Client: Which surface of the target does this antibody Fv cover?

Consultant: It lies across one face of a FeoA family protein from Thermodesulfobacteriota, covering several strands, the loops beside them and part of a helix. The structures and outcomes we discuss all come from computation, with nothing measured at the bench.

Client: Here is the target: MKRMSLADLQRGKKYLITGYRETVSGYGDKLFKMGFVEGTPVQLAPVALKDPVVVEVRGSRIALRKNEAQLVYVKEVSDA

And here is the starting Fv: VH: QVQLQQSDAELVKPGASVKISCKASGYTFTGHLMHWVKQKPEQGLEWIGYINPYSGYTKYNEKFKGKATLTADKSSSTAYMQLNSLTSEDSAVYFCKMGFEGYWGQGTTLTVSS VL: DIVMTQSQKFMSTSLGNRVSVTCKASQNVHEILAWFQQKPGQSPKTLIYSADERQSGVPDRFTGSGSGTDFTLTINNVQSEDLAEYFCQQLLRAPYTFGGGTKLEIK

Predicted complex (target, then binder):
Amino acid sequence: MKRMSLADLQRGKKYLITGYRETVSGYGDKLFKMGFVEGTPVQLAPVALKDPVVVEVRGSRIALRKNEAQLVYVKEVSDA
Amino acid sequence: QVQLQQSDAELVKPGASVKISCKASGYTFTGHLMHWVKQKPEQGLEWIGYINPYSGYTKYNEKFKGKATLTADKSSSTAYMQLNSLTSEDSAVYFCKMGFEGYWGQGTTLTVSS
Amino acid sequence: DIVMTQSQKFMSTSLGNRVSVTCKASQNVHEILAWFQQKPGQSPKTLIYSADERQSGVPDRFTGSGSGTDFTLTINNVQSEDLAEYFCQQLLRAPYTFGGGTKLEIK
């Protein structure tokens, strides 16, 4: 099963956070602890790096390791 | 495995308050929103609100502001919903739910009778 | 508020048939829609998230489709255990509203 995560973002597209993978360790919840919960808009930051993944969320740029990014689920949305 | 265990059914009088609990296990409680949903037999499901158990931040459906108060206790991995000034319209089954796509509790039946 | 409408409140079918449960949003919700199954006496269970993505453990005879305002849950090869009520919910914008539900009866 392929579920799109922050590790799968395409430049120039807009996404919403739809969930966080449940874990017992708490690893990978960096954005959640910063208050970026389900429904939060997110996109790739305009930088060239692929690891870490740099996302733009509510005007902040946040770096995530790929293994962190894989735990944050997203769905593509348009501005329409 | 994720489990949400809700408190037992309640029978209460109009005007009272009740506090329903939802104890989480099998995942990091503070890493996911806890949502609350009301279900009445012929009226379907209504989203009440959520709490962020990490920060304590809450978001409410405007319809339930003043009626419902959401809290969470990190040390016991338990979310709570208090319902105030109860009327017969509050008689329903109440569910906690982890995240948008997560797991549902078993439900807590509230009966408000005069 | 975004109103979610399930125009079919009751449906009846036979084992092995194909049924479609529809859900209409009053505003564009993109693909940010979930489907839930609630069997009698049980809590809801997530079937489909993000309009067309099947939850782990859900049989592949359940499929979701649609985007924008018109959504469909299709159940192929209906089984006796599919006796349930089916709800949609938009998850784009609070309040996160549900459809009124569709009760599936199997004869």

I number each chain sequentially, without an antibody numbering scheme. The first mutant is VH Y54F, in CDR-H2, where the tyrosine rests against K33 on the target's helix. What happens?

Consultant: Predicted affinity falls sharply, and the complex can no longer be modelled reliably. Only a hydroxyl is removed, so a polar ring tip may matter beside that lysine, though the starting contacts show no hydrogen bond to support this.

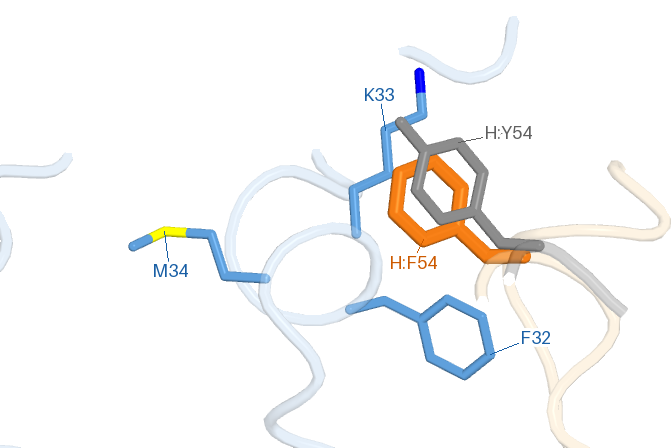
VH Y54F, overlaid on the earlier pose near target F32, K33 and M34, with the old side chain gray, the new one orange and target residues blue. Dashes in these pictures mark polar contacts in a single prediction; some don't hold up in repeat predictions, and the text doesn't count them.

Client: What about VH E101R? This CDR-H3 glutamate forms a salt bridge with target R3.

Consultant: Again there is a steep fall in predicted affinity, with no dependable placement for the Fv. The swap sets a positive charge near an arginine, so repulsion is a plausible cause. The starting design stays.

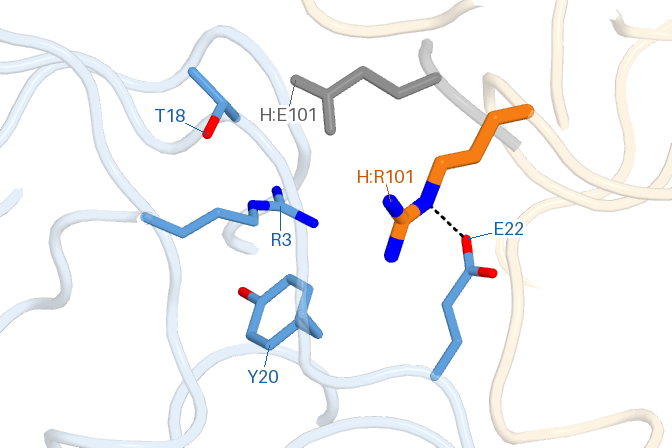
VH E101R with target R3, T18, Y20 and E22.

Client: VL E31K changes a CDR-L1 glutamate that lies against target K75. How does it fare?

Consultant: Predicted affinity rises, making this the best design so far. The lysine still touches K75. Elsewhere, VH F100 gains a backbone hydrogen bond to target E38 and contact with G39, while VH T28 loses hydrogen bonds to the target's T23 to G26 loop. Charge alone would argue against lysine beside lysine, so the benefit may come from a small shift in how the Fv sits.

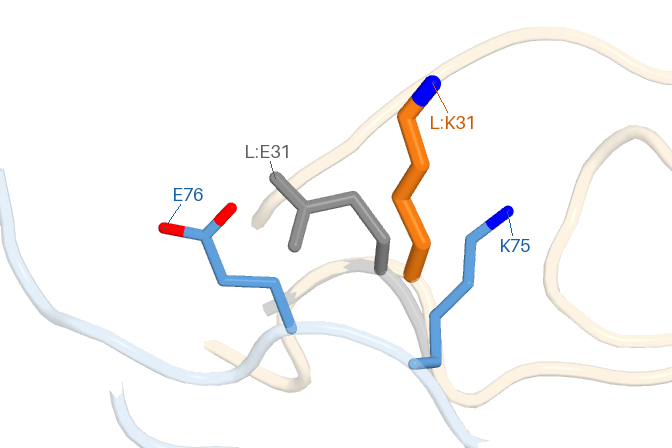
VL E31K with target K75 and E76.

Client: On that background comes VL Y49Q, at a framework tyrosine that leans on target R3.

Consultant: This raises predicted affinity, and the swap is kept. Glutamine only grazes R3. VH T28 recovers its hydrogen bond to the backbone of target V24, and VL S50 forms a backbone hydrogen bond with target K75. A smaller, neutral side chain may leave R3 room and let neighbouring loops settle.

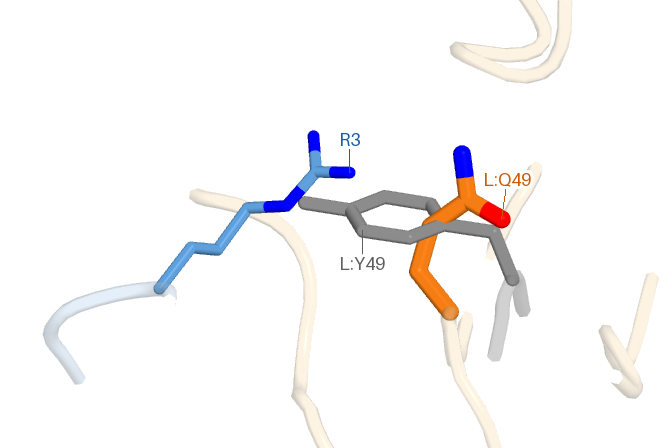
VL Y49Q with target R3.

Client: Next is VL N28M+R54T. The CDR-L1 asparagine has no lasting contact with the target, and the CDR-L2 arginine just brushes target M1.

Consultant: Predicted affinity rises with the pair, so both join E31K and Y49Q in the best design so far. The methionine stays clear of the target, and the threonine is as marginal to M1 as the arginine. The contacts don't explain the gain, and neither swap can be credited alone.

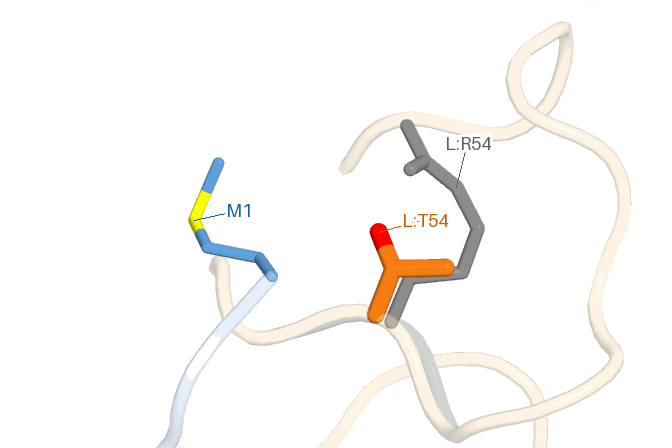
VL R54T, from the N28M+R54T mutant, with target M1.

Client: And VH F100Y? That CDR-H3 ring sits against target T18 and E38.

Consultant: It brings a large fall in predicted affinity. Tyrosine keeps both contacts and makes a backbone hydrogen bond to E38, but VH Y103 no longer nestles against target E22. My inference is that this spot accommodates a plain hydrophobic ring better than one with a polar group.

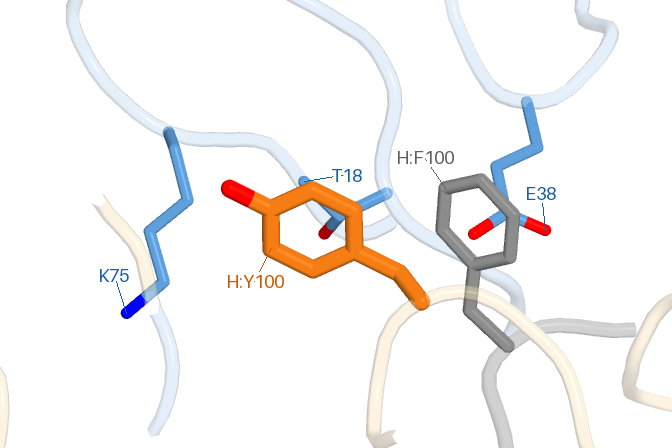
VH F100Y with target T18, E38 and K75.

Client: In VL H30I, the CDR-L1 histidine being replaced touches target V77 and hydrogen bonds to its backbone. What follows?

Consultant: Predicted affinity falls, so histidine stays. Isoleucine still touches V77, but its side chain cannot hydrogen bond, which probably accounts for part of the loss. Across the interface, VH T28 trades bonds to the backbone of target T23 and V24 for one to D29.

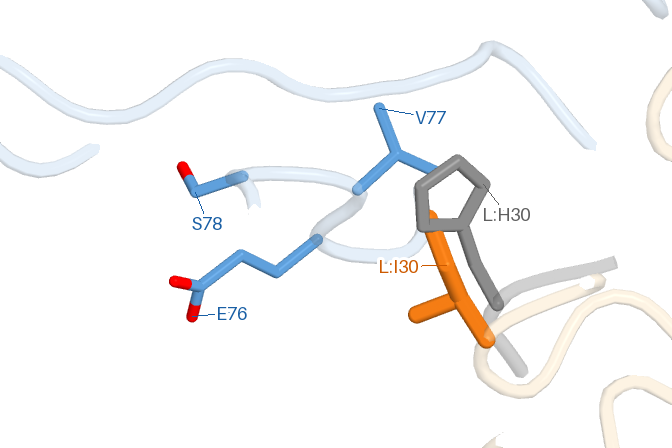
VL H30I with target E76, V77 and S78.

Client: Consider VH F100H+VL S50W. The phenylalanine contacts target T18 and E38, while the CDR-L2 serine touches target K75 and bonds to it through the backbone.

Consultant: Together they lower predicted affinity greatly. The histidine keeps E38, adding a backbone hydrogen bond, but loses T18, which the tryptophan now reaches. The tryptophan touches K75 without the serine's bond, and VL D52 loses its salt bridge to that lysine. Crowding around K75 or a more polar ring in CDR-H3 could be responsible; this mutant cannot separate them.

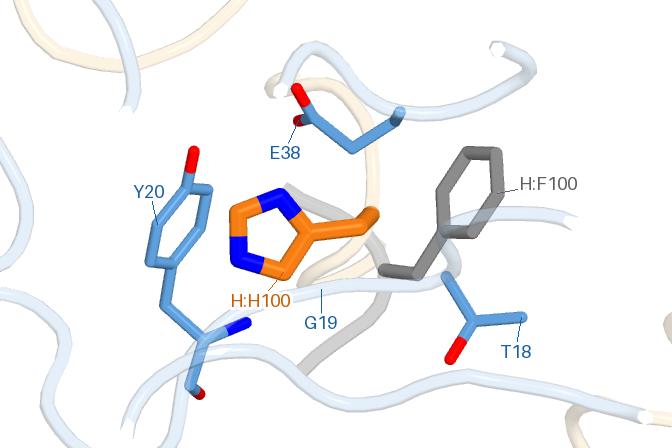
VH F100H, from the mutant that also carries VL S50W, with target T18, G19, Y20 and E38.

Client: VH G31F replaces a CDR-H1 glycine that only skims target Y20, D29 and F32. Where does that lead?

Consultant: To a sharp fall in predicted affinity. The ring reaches target D29 and K33, but VH T28 loses its hydrogen bonds with target T23, and VH V2 leaves target E22. The added bulk seems to displace CDR-H1 from its fit along the target loop.

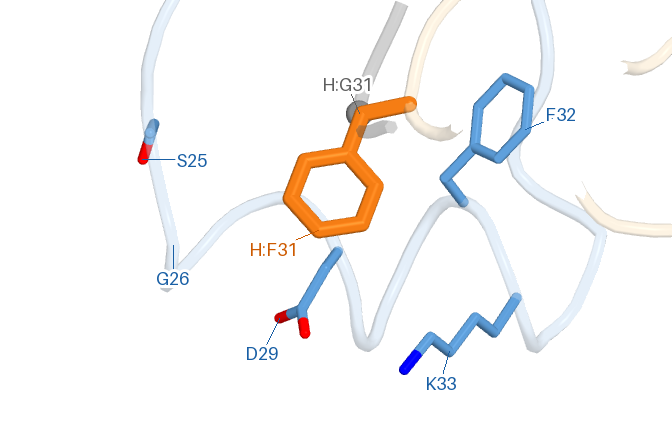
VH G31F with target S25, G26, D29, F32 and K33.

Client: What about VL Q49Y? It returns tyrosine to the spot where glutamine makes only glancing contact with target R3.

Consultant: Predicted affinity falls a long way, so glutamine remains. The ring leans on R3 again. VH E101 forms a salt bridge with R3 but gives up a hydrogen bond to the backbone of target Y20, and VH T28 exchanges its bonds to target V24 and G26 for one to S25. This supports the idea that bulk beside R3 alters the wider fit.

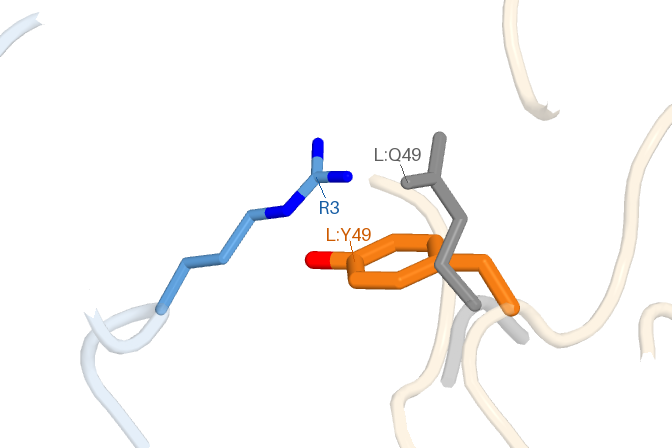
VL Q49Y with target R3.

Client: Then there is VL I32L+D52F. The CDR-L1 isoleucine touches target L16, K75 and V77, and the CDR-L2 aspartate forms a salt bridge with K75.

Consultant: The fall in predicted affinity is large. Leucine keeps L16 and K75 but misses V77, while phenylalanine contacts target M1 and cannot replace the salt bridge. A poorer hydrophobic fit and the lost charge pair are both plausible causes, with their shares unknown.

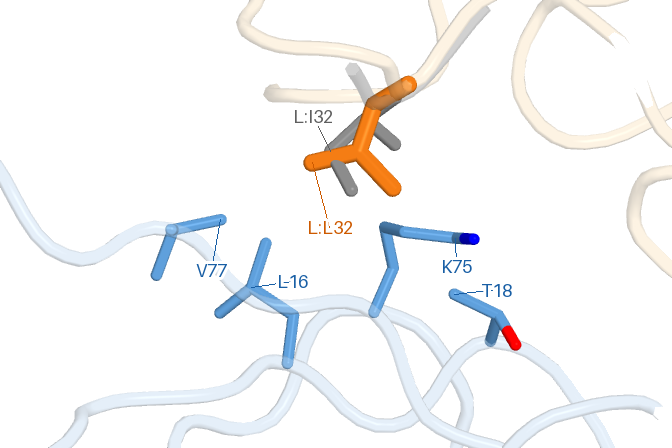
VL I32L, from the I32L+D52F mutant, with target L16, T18, K75 and V77.

Client: How does VH G31R do, at the glycine lightly touching target Y20, D29 and F32?

Consultant: Predicted affinity falls heavily here too. Arginine forms a salt bridge with target D29, touches G28 and hydrogen bonds to the T23 backbone. Yet VH T28 loses its own bonds to T23, and VH V2 leaves target E22, just as with phenylalanine. Such different side chains causing the same disruption suggests that size, or the loss of glycine's backbone freedom, is the problem.

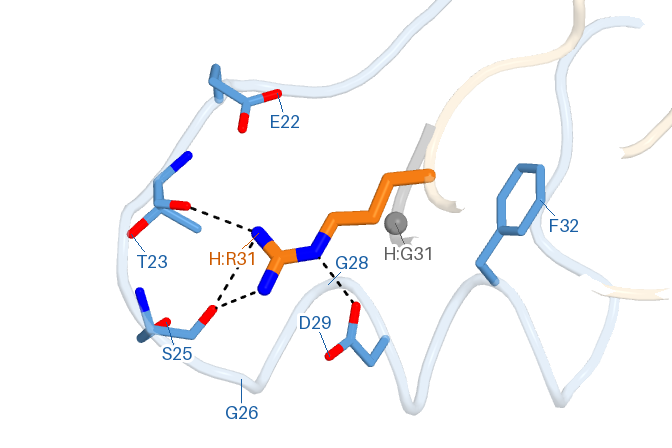
VH G31R with target E22, T23, S25, G26, G28, D29 and F32.

Client: Take VH L33F+Y103L. The CDR-H1 leucine fits against target F32, V37 and E38, and the CDR-H3 tyrosine both touches and hydrogen bonds to target E22.

Consultant: Predicted affinity falls steeply, and no trustworthy arrangement of the complex emerges, so there are no new contacts to read. Phenylalanine might overfill the leucine's patch, and leucine lacks the tyrosine's hydroxyl, but either swap could be the cause.

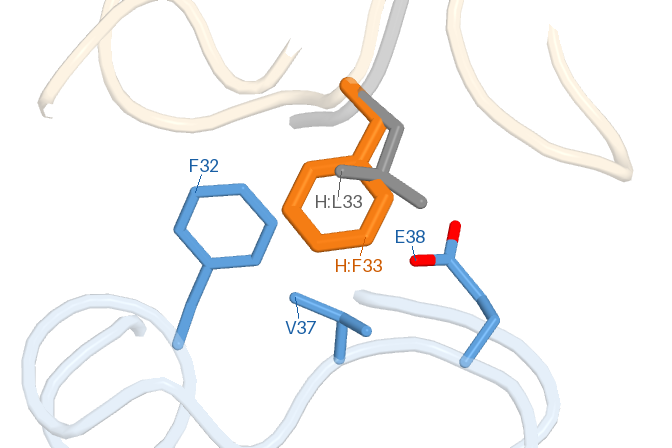
VH L33F, from the L33F+Y103L mutant, overlaid on the earlier pose near target F32, V37 and E38.

Client: And VL E53Y? This CDR-L2 glutamate lies against target R3 and forms salt bridges with both R3 and K75.

Consultant: That swap lowers predicted affinity. Tyrosine touches target M1 and R3, but the salt bridges are gone. VH E101 pairs with R3 instead, apparently without making up the difference. An acid seems well suited to sitting between these positive side chains.

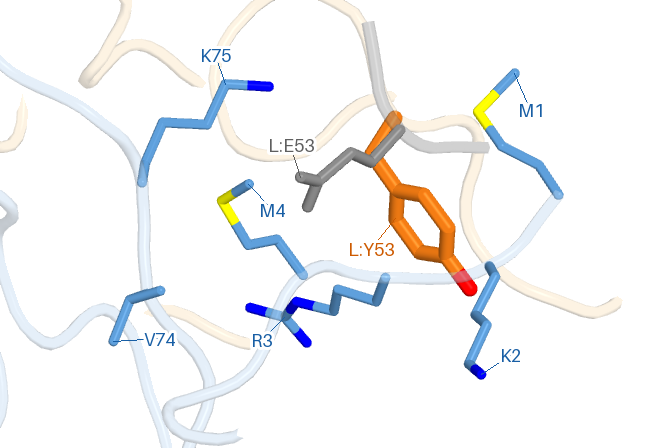
VL E53Y with target M1, K2, R3, M4, V74 and K75.

Client: VH Y103M changes only the tyrosine that rests on target E22 and hydrogen bonds to it. What is the result?

Consultant: Predicted affinity falls. Methionine finds no lasting contact with the target, and VH E101 shifts from the target's Y20 backbone to R3. The tyrosine probably suits E22 because it offers both a broad ring and a hydrogen bond donor.

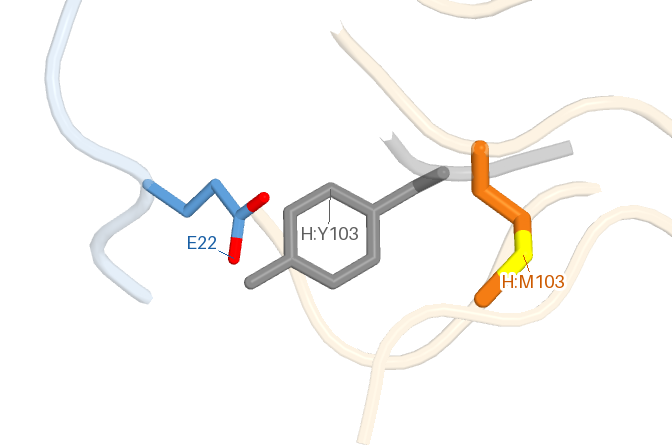
VH Y103M with target E22.

Client: What of VL Q49K, at the glutamine that just grazes target R3?

Consultant: With lysine, predicted affinity falls, and glutamine is retained. The new side chain presses against R3, bringing like charges together, and VL E53 no longer lies snugly against that arginine. Repulsion likely contributes, but since tyrosine is also disfavored here, R3 may simply need room.

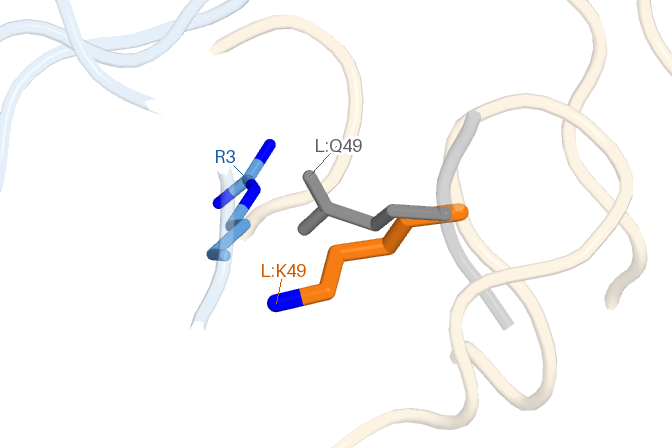
VL Q49K with target R3.

Client: Which design comes out best overall?

Consultant: The one with VL N28M+E31K+Y49Q+R54T and an unchanged VH. Its predicted affinity is far above that of the start, and its interface is modelled with confidence.

Its sequences are: VH: QVQLQQSDAELVKPGASVKISCKASGYTFTGHLMHWVKQKPEQGLEWIGYINPYSGYTKYNEKFKGKATLTADKSSSTAYMQLNSLTSEDSAVYFCKMGFEGYWGQGTTLTVSS VL: DIVMTQSQKFMSTSLGNRVSVTCKASQMVHKILAWFQQKPGQSPKTLIQSADETQSGVPDRFTGSGSGTDFTLTINNVQSEDLAEYFCQQLLRAPYTFGGGTKLEIK

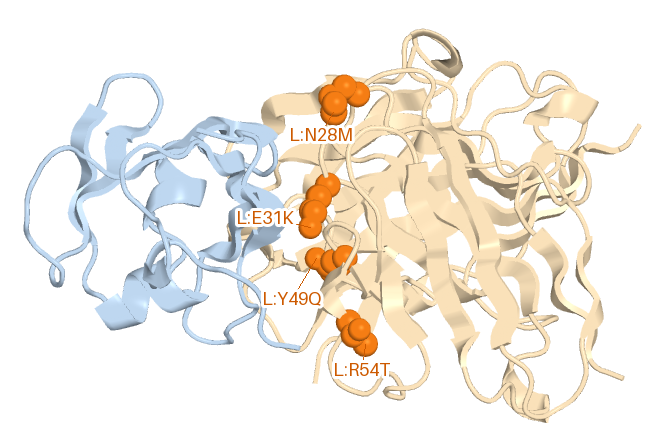
The whole final complex, with the target pale blue, the binder pale orange and side chains that differ from the start shown as orange spheres.

Client: So what does this target want from a binder?

Consultant: Around target R3 and K75, the predictions favor acids at VL E53 and probably D52, with a modest, neutral glutamine at VL 49. They also prefer lysine to glutamate at VL 31, which simple charge matching would miss. Target V77 suits a hydrogen bonding side chain such as VL H30. VL I32, S50 and VH L33 make close contacts worth keeping, although each is changed only as part of a pair.

On the VH side, the predictions favor phenylalanine at 100 against target T18 and E38, tyrosine at 103 for E22, tyrosine at 54 beside K33, and glutamate over arginine at 101. Glycine at VH 31 appears to let VH T28 hydrogen bond along the target's T23 to G26 loop.

They disfavor bulk at VH 31, polar rings at VH 100, and a large or positive side chain crowding R3. A new contact, even a salt bridge, can come with lower predicted affinity when existing ones are displaced.